# Fitting a minibinder to the antitoxin HicB

A tryptophan on a β-strand is the landmark of this site on HicB, a bacterial antitoxin. Around it lie leucines and valines from the strands and a neighbouring helix, with acidic residues toward either end of the site. We compare variants of a 65-residue minibinder against this surface. The structures and binding outcomes described here are all computed, and none is measured.

Target sequence: MLKNDHYTYRITWSEEDGEYVGLCADFQSLSWLADEPEAALQGIRQLVADVVADLHASGEPVPVPLASKKFSGHFMVRVPPELHRQLALEAAESGVSLNRLASDKLRREGS

Starting binder: SQEVARAKMLAREFASMLEEDPKDKEAAEGLRAALEIIDRYAREHGVKLIPRSFRKRYDELLAKN

The binder's first helix faces the target helix that carries Val51 and Asp54, along with the target loop from Gln28 to Ser31. The binder loop containing Lys48 and Pro51 runs beside target Trp32 and Leu33, and the binder's third helix reaches target Glu16 and Asp17. Every mutation is made in the binder, and each mutant is compared with the incumbent, the best design so far. A mutation carries forward only if its mutant becomes the incumbent.

## 1. Pro51→Ser

Pro51→Ser ranks lower than the starting design. In the binder loop, proline rests against target Val21, Ser31 and Leu33. Serine offers less nonpolar surface and frees the backbone, either of which could matter, but the mutant cannot be placed reliably on the target.

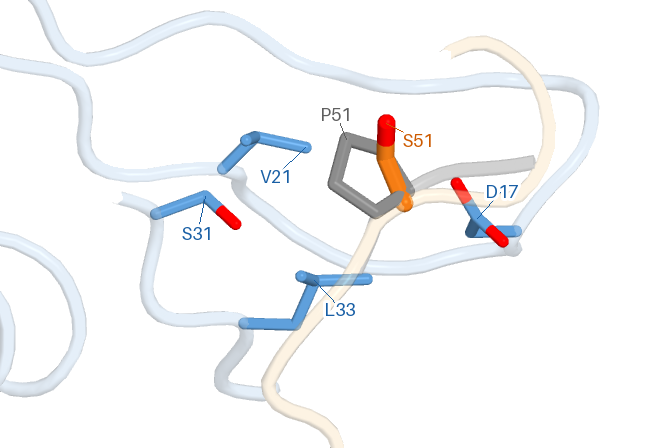
Pro51→Ser, with the old side chain in gray, the new one in orange, and target Asp17, Val21, Ser31 and Leu33 in blue. Dashes in these pictures mark polar contacts in a single prediction; the text counts only contacts that most of the models share.

## 2. Pro51→Ile

Pro51→Ile is predicted to be severely damaging. Isoleucine might seem suited to target Val21 and Leu33, yet no dependable binding arrangement emerges. Taken with the serine result, this suggests that hydrophobicity is not enough, and that proline's compact ring or constrained backbone matters.

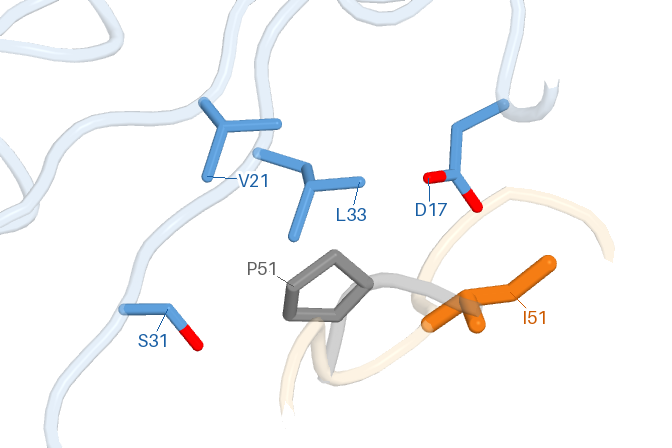
Pro51→Ile, laid onto the earlier design's pose, with target Asp17, Val21, Ser31 and Leu33.

## 3. Gln2→Arg

Gln2→Arg is predicted to be tolerated, ranking about level with the starting design, which stays the incumbent. Early in the first helix, glutamine lies against target Asp50, whereas arginine only grazes target Asp54. Binder Lys8 also loses a hydrogen bond to target Ser31. Placing a positive charge near acids does not guarantee a salt bridge.

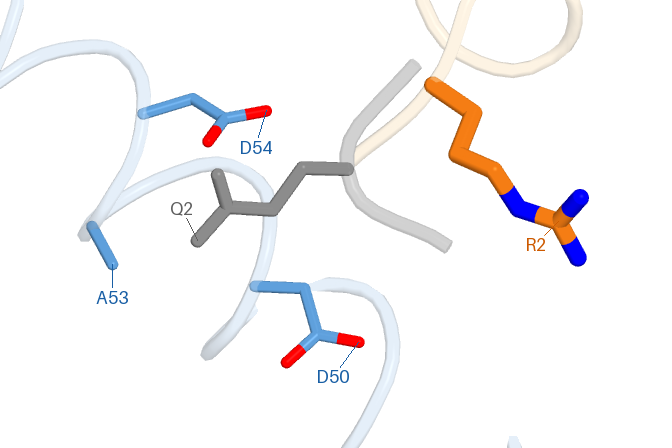
Gln2→Arg beside target Asp50, Ala53 and Asp54.

## 4. Arg52→Tyr

With Arg52→Tyr, predicted affinity increases, and this mutant becomes the incumbent. In the third helix, arginine lies against target Glu16 and Asp17, hydrogen-bonding to the backbone of the former and forming a salt bridge with the latter. Tyrosine keeps only the packing against Glu16 and a bond from its own backbone to Asp17.

Elsewhere, binder Lys8 and Leu49 lose hydrogen bonds to target Ser31, and Lys8 leaves target Leu47. These losses do not explain the gain, though they suggest that the salt bridge is dispensable.

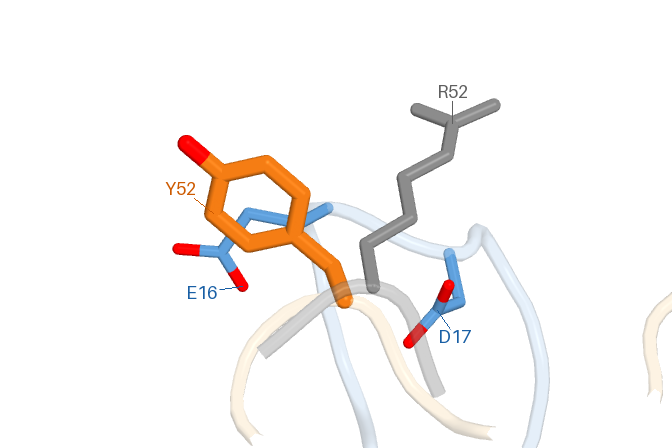
Arg52→Tyr with target Glu16 and Asp17.

## 5. Arg12→Val

The Arg12→Val mutant ranks below the incumbent. From the first helix, arginine hydrogen-bonds to target Gln28 and lies along both Gln28 and Ser29. The mutant's placement is uncertain, but valine is probably too short to reach this loop, and its side chain cannot form hydrogen bonds.

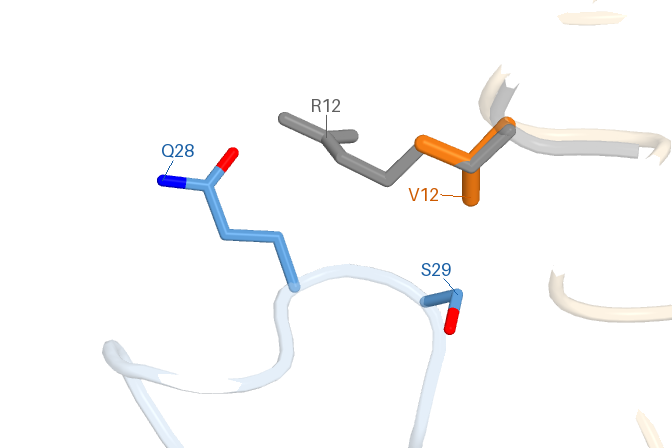
Arg12→Val near target Gln28 and Ser29.

## 6. Met9→Thr

Predicted affinity decreases sharply with Met9→Thr. Methionine extends from the first helix to target Val51, while the threonine mutant yields no trustworthy model of the complex. A short, polar, β-branched side chain plausibly gives up that hydrophobic contact and suits the helix less well.

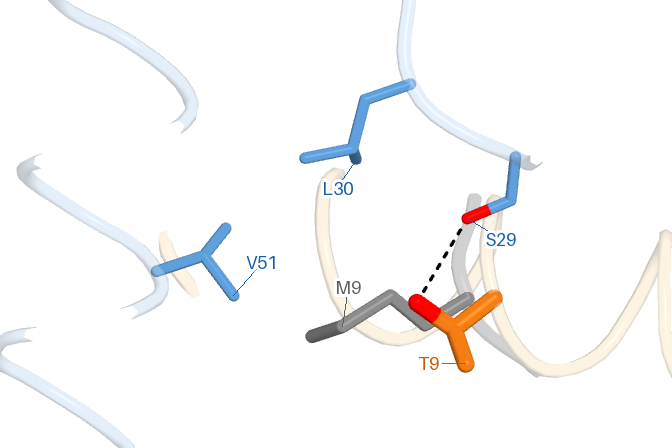
Met9→Thr with target Ser29, Leu30 and Val51.

## 7. Pro51→Ile

Pro51→Ile, now made in the design carrying Tyr52, ranks far lower. The incumbent's proline contacts target Val21 and Ser31, and the mutant again has no well-defined placement. The same result in both backgrounds strengthens the inference that this loop depends on proline's shape.

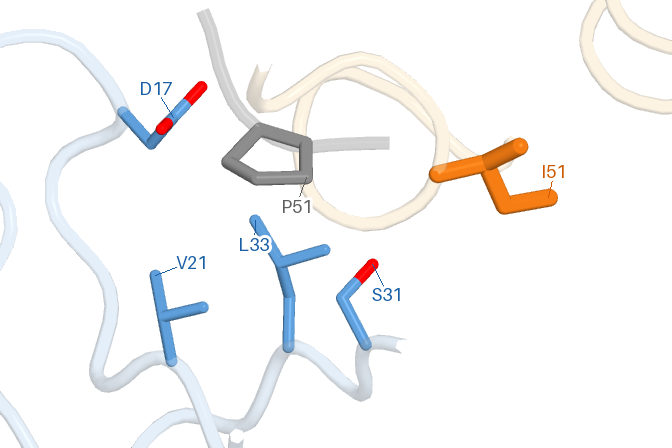
Pro51→Ile superimposed on the earlier design's pose, beside target Asp17, Val21, Ser31 and Leu33.

## 8. Lys48→Phe

Lys48→Phe is predicted to be highly damaging. This loop lysine hydrogen-bonds to the backbone of target Asp17 and rests on target Leu33, a setting suited to a charged tip on a hydrocarbon stem. Phenylalanine can supply only the nonpolar part and may be too bulky, although the mutant complex is too uncertain to show this.

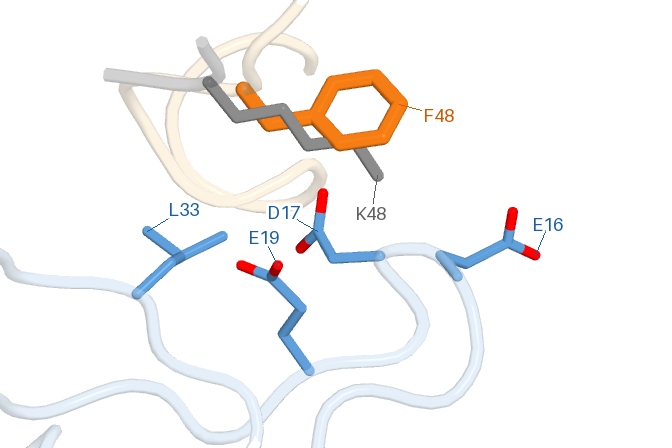
Lys48→Phe among target Glu16, Asp17, Glu19 and Leu33.

## 9. Phe54→His

Phe54→His ranks lower. Phenylalanine in the third helix sits against target Leu23, whereas histidine makes no persistent contact with the target. Binder Pro51 loses target Val21, and binder Lys8 trades its hydrogen bond to the backbone of target Ser31 for another to that residue.

Binder Ala5 and Val47 gain contacts with target Val51 and Trp32, respectively. These apparently fail to compensate for a smaller, more polar ring at position 54.

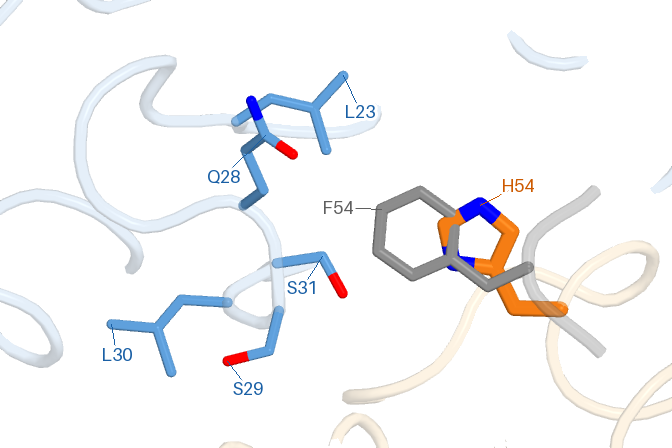
Phe54→His with target Leu23 and the loop from Gln28 to Ser31.

## 10. Phe54→Asp

For Phe54→Asp, predicted affinity decreases. The contact with target Leu23 disappears, as we might expect when a short, charged side chain faces a leucine. Binder Pro51 again loses target Val21, Lys8 makes the same trade at target Ser31, and Lys48 loses its bond to the backbone of target Asp17. New contacts from binder Ser1 to target Asp50 and from binder Ala5 to target Val51 do not appear to offset these losses.

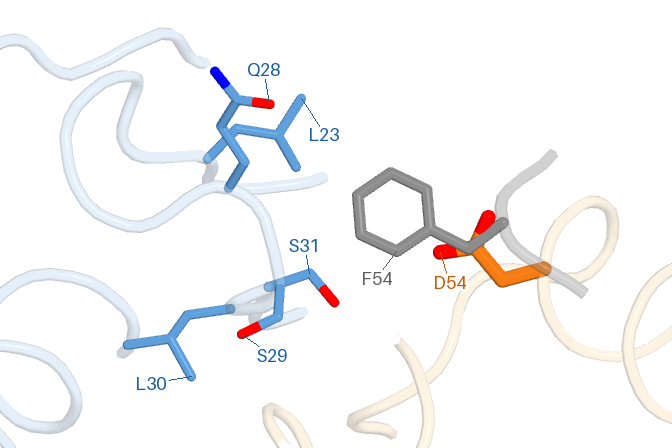
Phe54→Asp beside target Leu23, Gln28, Ser29, Leu30 and Ser31.

## 11. Lys48→Gln

Lys48→Gln is predicted to be damaging. Glutamine still rests on target Leu33 and hydrogen-bonds to target Asp17, though no longer to its backbone. A salt bridge also appears between binder Glu20 and target Arg78. Both glutamine and phenylalanine remove a positive charge beside an acidic part of the target, which may be their shared weakness.

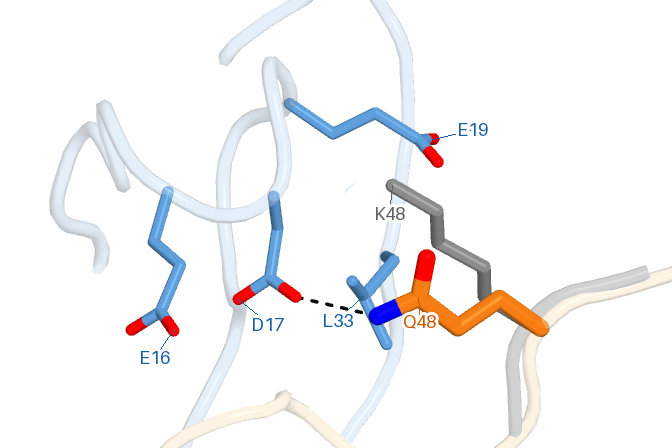
Lys48→Gln with target Glu16, Asp17, Glu19 and Leu33.

## 12. Met9→Tyr

The Met9→Tyr mutant ranks lower. Tyrosine retains methionine's contact with target Val51 and adds target Phe27 and Leu55, while binder Glu20 gains a salt bridge to target Arg78. The contacts alone therefore do not explain the result. Perhaps a rigid ring with a polar hydroxyl fits this nonpolar patch less comfortably than flexible methionine.

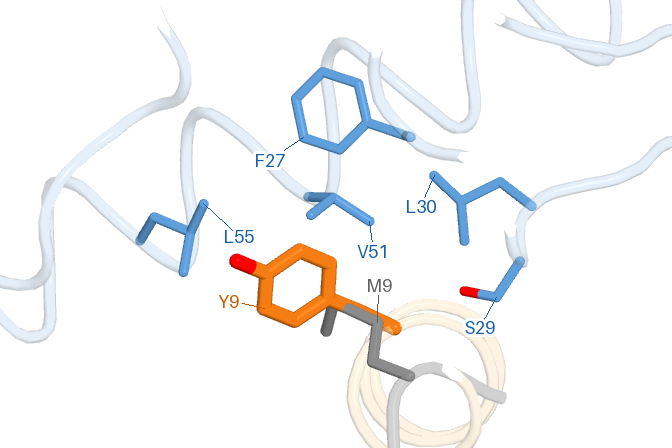
Met9→Tyr among target Phe27, Ser29, Leu30, Val51 and Leu55.

## 13. Phe54→Tyr

Phe54→Tyr decreases predicted affinity. Although it adds only a hydroxyl, the side chain loses target Leu23 and finds no lasting partner, even as binder Pro51 gains contact with target Leu33. Histidine, aspartate and tyrosine are all more polar than phenylalanine, so this position seems to prefer a wholly nonpolar side chain.

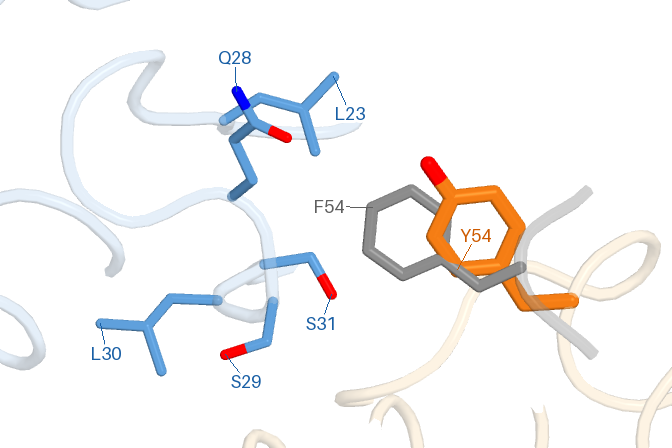
Phe54→Tyr near target Leu23 and residues Gln28 to Ser31.

## 14. Gln2→Ser

Gln2→Ser is predicted to be advantageous, and Ser2 joins Tyr52 in the new incumbent. Glutamine in this background only brushes target Asp54, and serine does the same, so the contacts leave the gain unexplained. Serine often suits the beginning of a helix, which offers one possible reason.

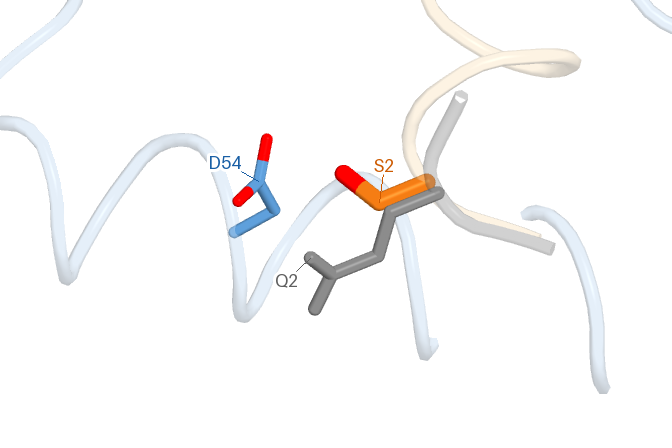
Gln2→Ser next to target Asp54.

## 15. Met9→Arg

Met9→Arg ranks below the incumbent. Methionine's packing against target Val51 gives way to a glancing contact with target Ser29. Arginine is long and flexible, but its charge probably suits the hydrophobic patch poorly. As with threonine and tyrosine, added polarity here accompanies a lower rank.

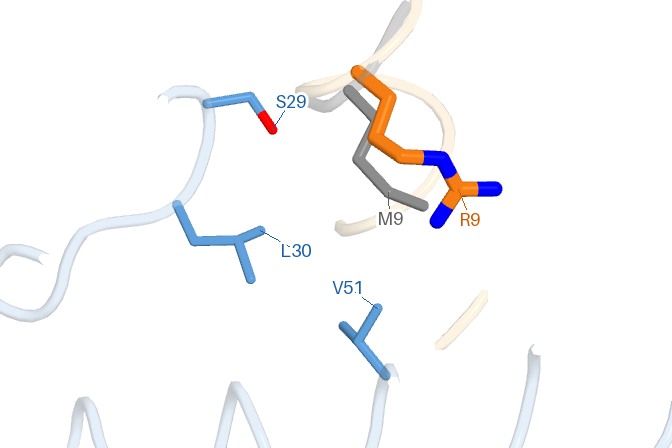
Met9→Arg with target Ser29, Leu30 and Val51.

## 16. Arg40→Glu

Predicted affinity is essentially unchanged by Arg40→Glu, and the incumbent keeps its arginine. Neither side chain at this position in the second helix maintains contact with the target, which is presumably why even a charge reversal is tolerated.

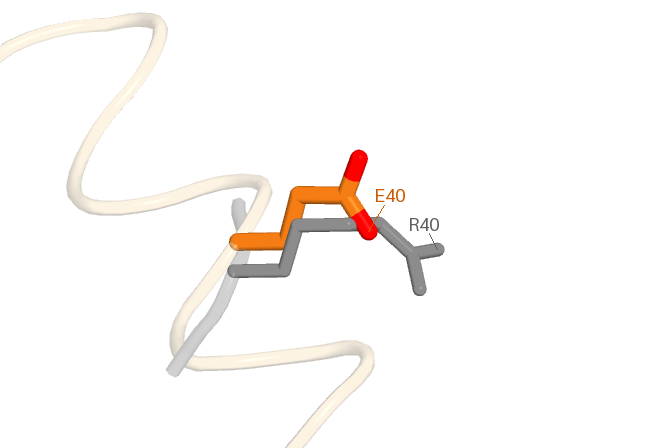
Arg40→Glu, with no target residue close enough to be drawn.

## 17. Lys8→Met

Lys8→Met ranks far higher and becomes the incumbent. In the first helix, lysine lies against target Ser29 and Leu30 and hydrogen-bonds to the backbone of target Ser31. Methionine gives up that bond and settles against target Leu30, Ser31 and Leu47. An uncharged side chain of similar length probably fits between these leucines without the cost of burying a charge.

Contacts also appear elsewhere. The backbone of binder Ser1 hydrogen-bonds to target Asp50, binder Ser2 sits more closely against target Asp54, and binder Tyr41 meets target Trp32.

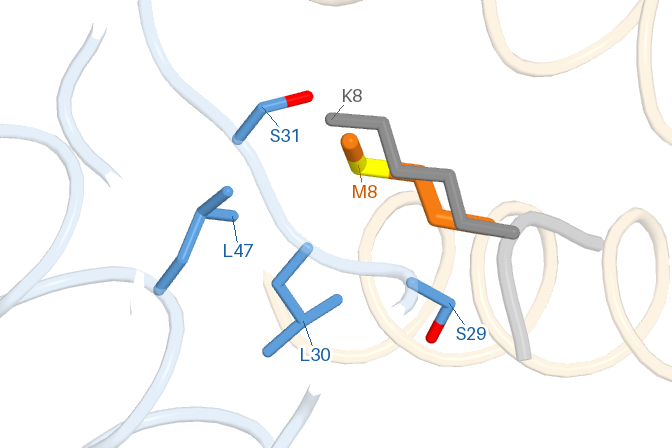
Lys8→Met among target Ser29, Leu30, Ser31 and Leu47.

## What HicB wants from a binder

The best design of the series is Gln2→Ser/Lys8→Met/Arg52→Tyr. It ranks far above the starting design, and its interface is predicted with confidence.

Final binder: SSEVARAMMLAREFASMLEEDPKDKEAAEGLRAALEIIDRYAREHGVKLIPYSFRKRYDELLAKN

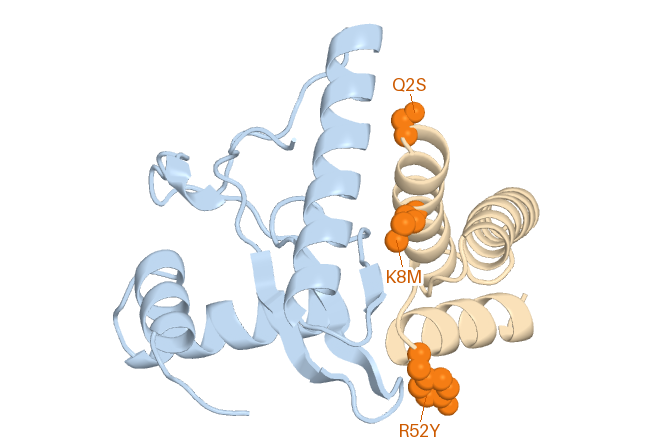
The whole final complex, with the target in pale blue, the binder in pale orange and the side chains of Gln2→Ser/Lys8→Met/Arg52→Tyr as orange spheres.

The predictions favor flexible, nonpolar side chains on the binder's first helix, with Met8 against target Leu30 and Leu47 and Met9 against target Val51. Long polar side chains flank them: binder Arg12 reaches target Gln28, and binder Arg6, which is not varied here, forms salt bridges with target Asp54 and Glu60. At binder position 2, small serine is preferred to glutamine.

Beside target Trp32 and Leu33, the modelled binder loop combines backbone hydrogen bonds with packing from Val47 and Leu49, both also untested. The predictions favor a positively charged lysine at 48, near target Asp17, and a compact proline at 51, against target Val21. In the third helix they prefer tyrosine to arginine at 52, despite the acidic surroundings. They also favor phenylalanine at 54 over every replacement tried, although it is not among the final design's steady contacts.

The predictions argue against polar or charged replacements at binder positions 9 and 54, lysine at 8, a short nonpolar residue at 12, and giving up either Lys48 or Pro51. Across this site, they appear to reward a side chain's match in shape and polarity more than its added contacts.